Mutating a minibinder against a TY-Chap domain protein

Our target is a TY-Chap central domain-containing protein from Cyanophyceae.

Target sequence: MKFKTSAQQICYDKIEPWVADICKDQYIPPSNLPIFIVPVGSATAMIEVLPWGETESVISAWSYVVTGADITPELMRFLLEQNFDLQFGAFSLDKDGDIRFQASLVGSSCDKNELETSVNAVLKVADDYDDRIIETWGGKRASDRLA

Starting binder: MTFDELRELLDELEEFGSKILIDINRKTVKKLVEYAFEAEDPEEMAEYALVIAQLILVKAMENSDPEDVEKVEKIAKKAERYLEENS

Every structure and binding effect here is a computer prediction, and nothing is measured.

We begin with Y48->Q, in the binder's third helix, where the tyrosine rests against the target's L33. The mutant comes out far behind in the prediction, so the starting design remains the parent. No reliable binding arrangement emerges, which suggests that a polar glutamine cannot replace an aromatic ring on this leucine.

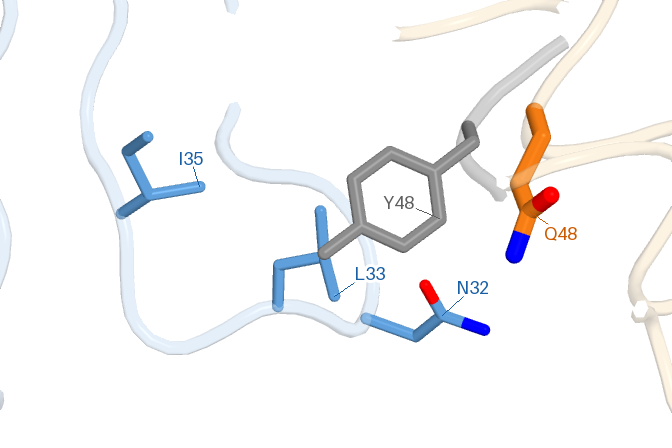
Y48->Q, with the old side chain in gray, the new one in orange, and target residues N32, L33 and I35 in blue. Dashes in these pictures mark polar contacts in a single prediction; the description keeps to bonds found in a majority of the models.

Trial 2 is I24->V, in helix 2, where isoleucine touches the target's A43, Y64 and V66. This comes out ahead in the prediction and becomes the parent. Valine keeps those partners and adds target V65 and A142, while binder K59 gains hydrogen bonds to the target backbone. Perhaps the helix settles a little differently.

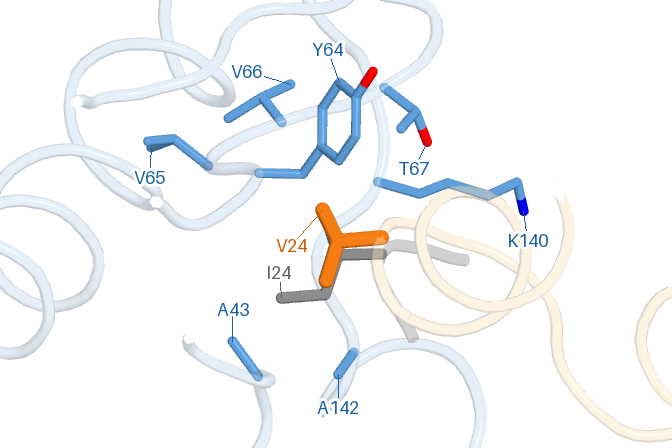
I24->V among target residues A43, Y64, V65, V66 and A142.

Trial 3 combines I22->T + L55->K. The loop residue I22 touches target R145, and L55, in helix 3, lies on target I37 and T44. In the prediction the pair comes out far behind, and it is discarded. The binder can no longer be placed with confidence. Putting a charge against I37 is a plausible cause, though neither mutation is tested alone.

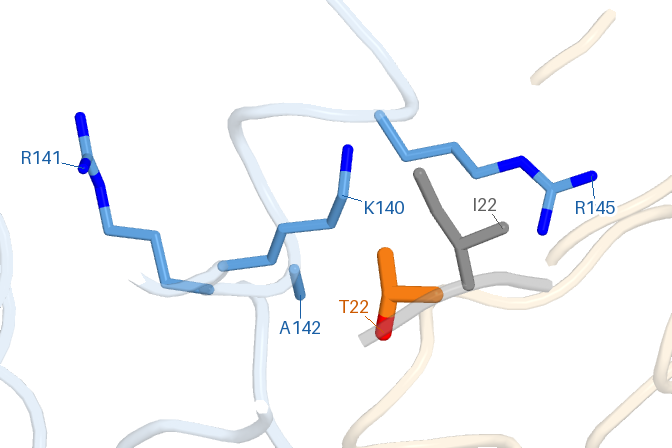
I22->T, overlaid on the parent's pose, near target R141, A142 and R145.

In trial 4, K31->R changes a helix 2 lysine that lies against target W62. The prediction puts it level with the parent, so lysine stays. Arginine keeps the tryptophan contact but sits near the target's positive K95 and R100, which may cancel any benefit.

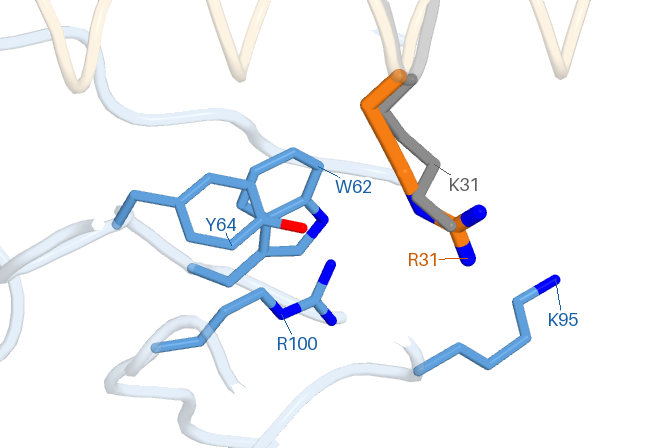
K31->R beside target W62, K95 and R100.

Trial 5, K31->G, removes that same side chain from W62 altogether. It also comes out level in the prediction and is not kept. Glycine makes no lasting contact, so the lysine's contribution seems small.

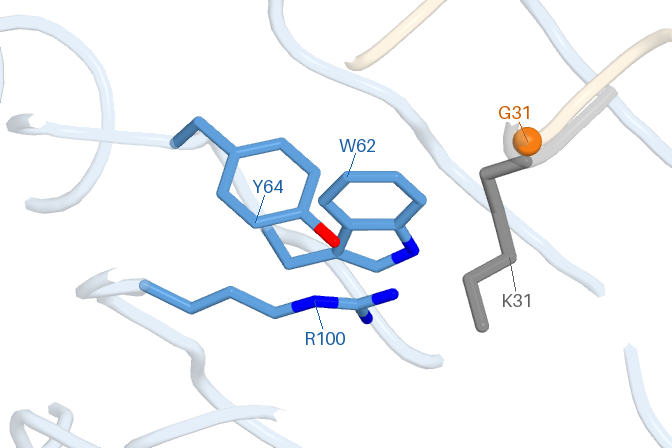
K31->G near target W62, Y64 and R100.

Trial 6 is E47->D, shortening a helix 3 glutamate that touches target N32 and L33. It comes out behind in the prediction, and glutamate stays. Aspartate holds L33 but loses N32, and binder K59 loses some backbone hydrogen bonds. The charge is unchanged, so reach probably matters.

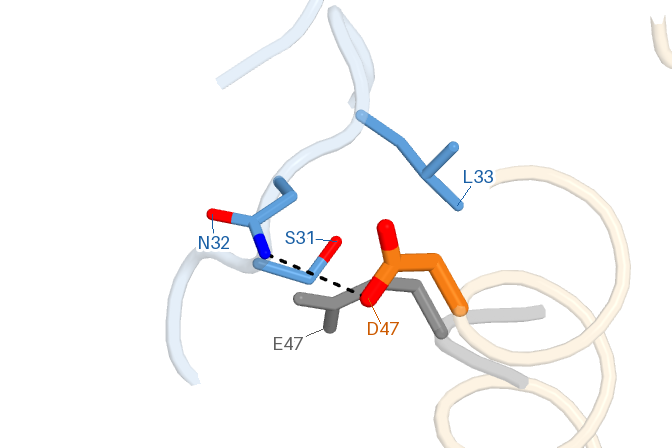
E47->D beside target S31, N32 and L33.

In trial 7, V51->R replaces a helix 3 valine lying on target I28 and I37. The predicted result is a tie, and the parent stands. Arginine still touches I37 and forms hydrogen bonds to target S31 and the backbone of P29 and I35. Those bonds may only repay the cost of pulling a charged group out of water.

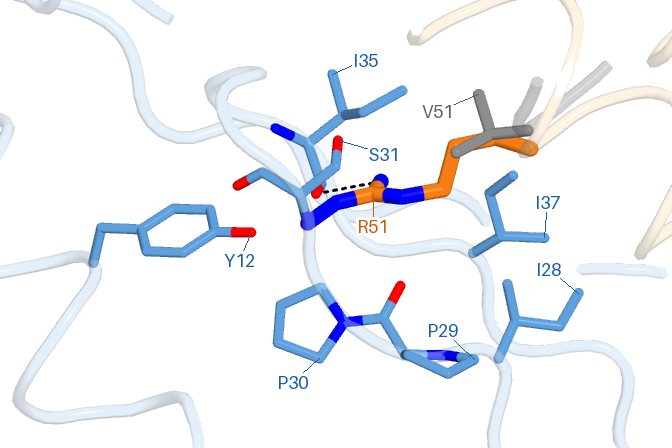
V51->R among target P29, S31, I35 and I37.

Trial 8, D23->P, alters the start of helix 2, where aspartate touches target K140. Proline comes out ahead in the prediction and is carried forward with V24. It still touches K140, and binder N25 gains a hydrogen bond to the backbone of target T44. Proline often suits a helix's first turn, and its rigidity may help position its neighbors.

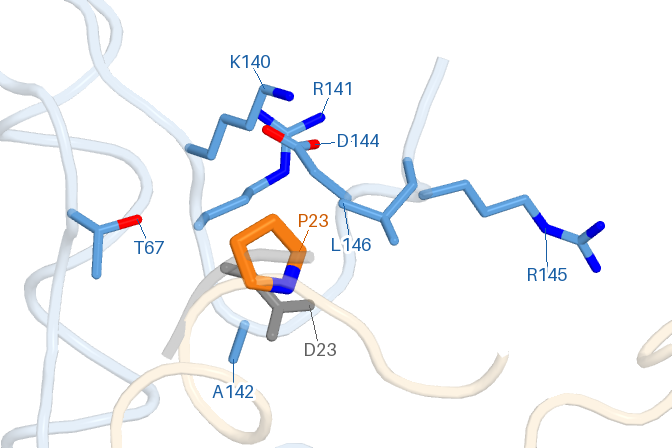
D23->P near target K140, R141 and A142.

Next door, trial 9 makes I22->N in the loop, where isoleucine now touches target S42 and A142. It comes out level in the prediction, so we keep isoleucine. Asparagine forms hydrogen bonds to the backbone of both partners, but binder V24 loses target A43 and V66, possibly an even trade.

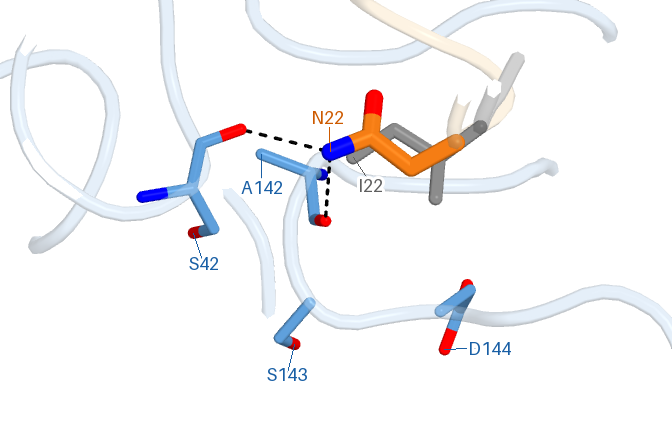
I22->N beside target S42 and A142.

Trial 10 pairs Q54->K + E73->K. In helix 3, Q54 touches target P29, while E73 in helix 4 has no regular partner on the target. The prediction is about even, and neither mutation is kept. K54 lies against target I28 and K73 remains out of contact, so the added charges apparently find nothing to pair with.

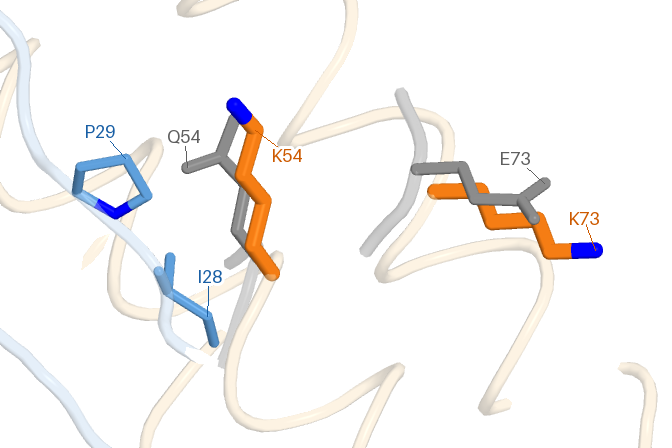
Q54->K + E73->K, with target I28 and P29.

Trial 11 makes two mutations in helix 2, V24->K + Y35->W. The valine touches target A43, Y64, V66 and A142, and the tyrosine forms a hydrogen bond to target E48. Together they come out ahead in the prediction, giving us a new parent. K24 lies along target A43, Y64 and V65, bonds to the backbone of A126, and forms salt bridges with D127 and D130. W35 gives up the hydrogen bond but covers both E48 and target W62. Lysine's long hydrocarbon stem and charged tip seem suited to a nonpolar site with acids beyond it, and tryptophan offers a broader ring, but we cannot divide the credit.

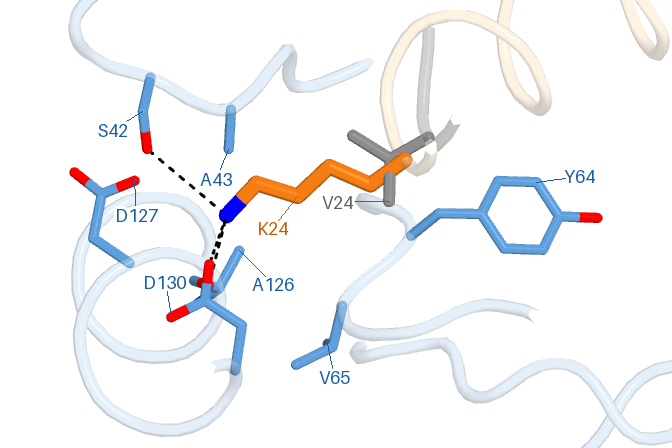
V24->K among target A43, Y64, A126, D127 and D130.

Trial 12 moves to helix 1 with S18->N + I20->E. The serine only grazes target L146, as the isoleucine does target R145. This pair comes out behind in the prediction and is dropped. N18 still grazes L146, and E20 makes no sustained contact. These contacts do little to explain the loss.

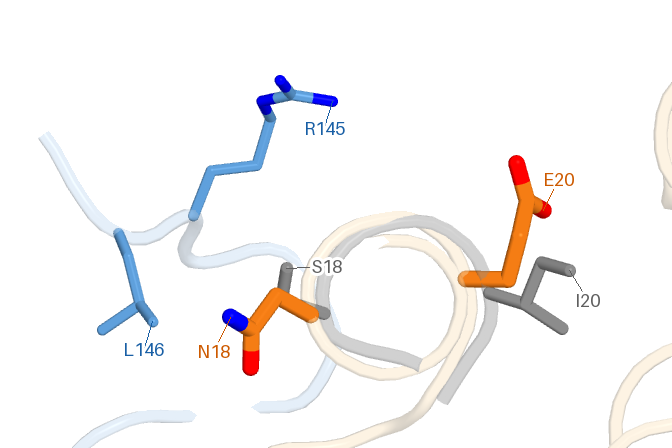
S18->N + I20->E near target R145 and L146.

Trial 13, N63->D, changes a loop residue with no stable contact to the target. It draws level in the prediction, leaving the parent unchanged. Aspartate finds no partner either, which probably explains the tie.

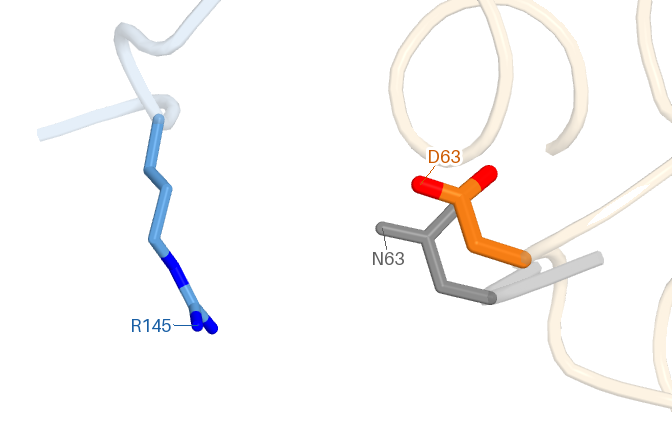
N63->D, shown with target R145.

In trial 14, T28->N replaces a helix 2 threonine resting on target M46. The mutant comes out behind in the prediction, so threonine stays. Asparagine leaves M46 for target T44 and bonds to its backbone. That bond may not make up for the lost nonpolar contact with methionine.

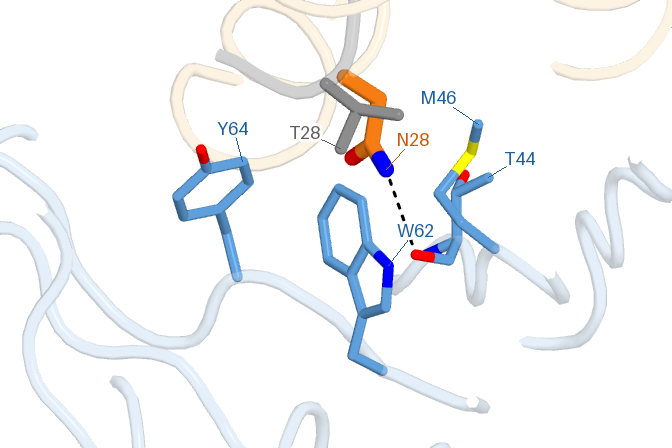
T28->N beside target T44 and M46.

Trial 15 is L10->A + V51->H. L10, in helix 1, has no consistent target contact, and V51 now rests on target I37. Variant and parent come out level in the prediction, and the parent stays. A10 remains out of contact, while histidine keeps I37, adds target I35 and forms a hydrogen bond to S31. As with arginine, position 51 seems to accept a larger polar side chain without profiting from it.

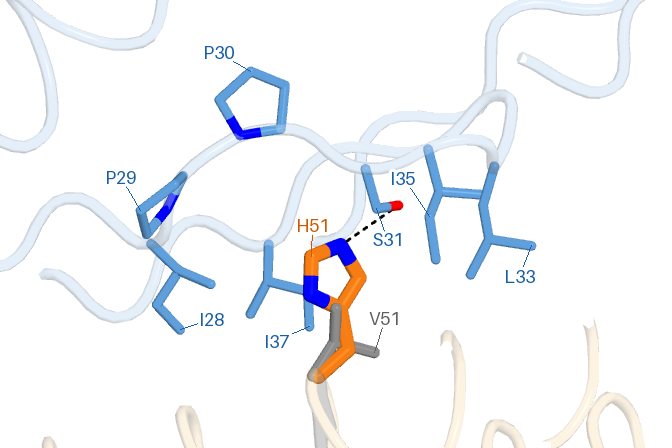
V51->H among target S31, I35 and I37.

Trial 16 combines K27->R + Q54->H. In helix 2, K27 lies against target Y64 and T67 and forms salt bridges with D94, D96 and D98, while binder Q54 touches target I28. In the prediction this comes out behind, and it is set aside. Arginine keeps the salt bridges and bonds to Y64 but loses close packing with D98, and histidine touches target I28 and P29. The acidic cluster may fit lysine better, although histidine could also be responsible.

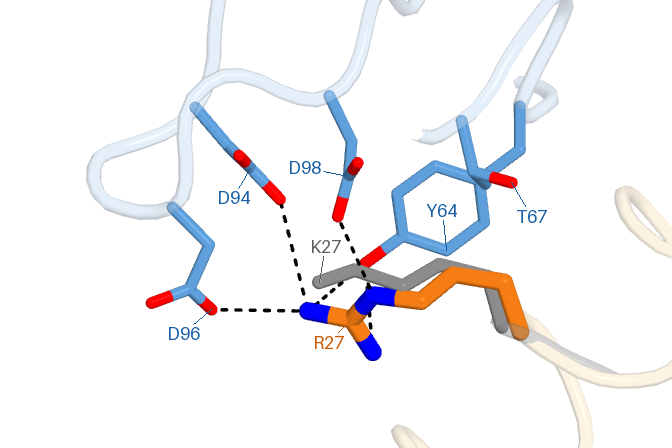
K27->R among target Y64, T67, D94, D96 and D98.

Trial 17 makes Q54->R alone, again replacing the glutamine on target I28. It comes out level in the prediction and is not adopted. Arginine simply keeps that contact, as lysine did, so this position seems tolerant of long polar side chains.

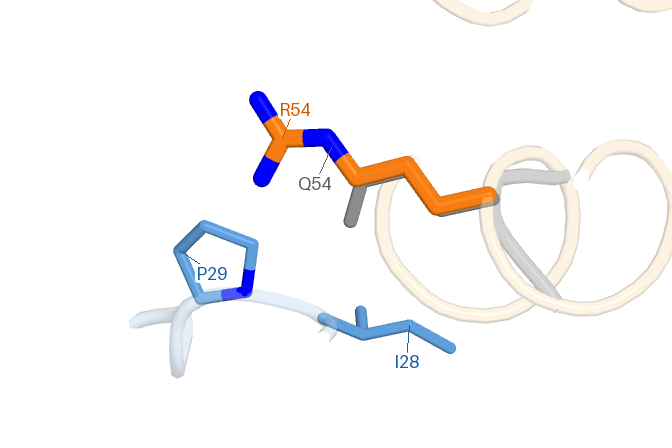
Q54->R beside target I28 and P29.

The best design is therefore the parent from trial 11. It differs from the start by D23->P + I24->K + Y35->W and comes out far ahead of it in the prediction, with a confidently modelled interface.

Final binder: MTFDELRELLDELEEFGSKILIPKNRKTVKKLVEWAFEAEDPEEMAEYALVIAQLILVKAMENSDPEDVEKVEKIAKKAERYLEENS

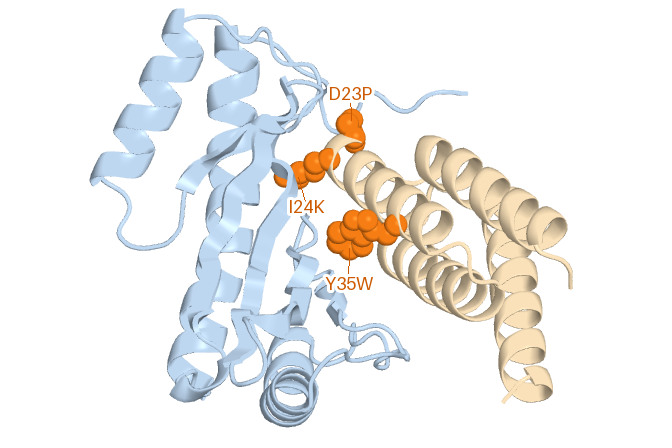
The final complex, with the target in pale blue, the binder in pale orange, and the side chains changed from the start as orange spheres.

So what does this target want? The predictions favor an interface carried by binder helices 2 and 3. In helix 2, they favor proline at 23 and lysines at 24 and 27, the first reaching target D127 and D130 and the second D94, D96 and D98. The support for K24 is shared with tryptophan at 35, against target E48 and W62. Binder N25 and K59 supply hydrogen bonds to the target backbone between P39 and T44, and threonine at 28 covers target M46. In helix 3, the predictions favor glutamate's reach at 47, an aromatic ring at 48 on target L33, and probably a hydrophobic residue at 55 on target I37.

They argue against glutamine at 48, aspartate at 47 and asparagine at 28, and less certainly against a charge at 55. The pairs K27->R + Q54->H and S18->N + I20->E are also disfavored. Binder positions 31, 51 and 54 allow some variety without gain, and extra hydrogen bonds alone are no guarantee of better predicted binding.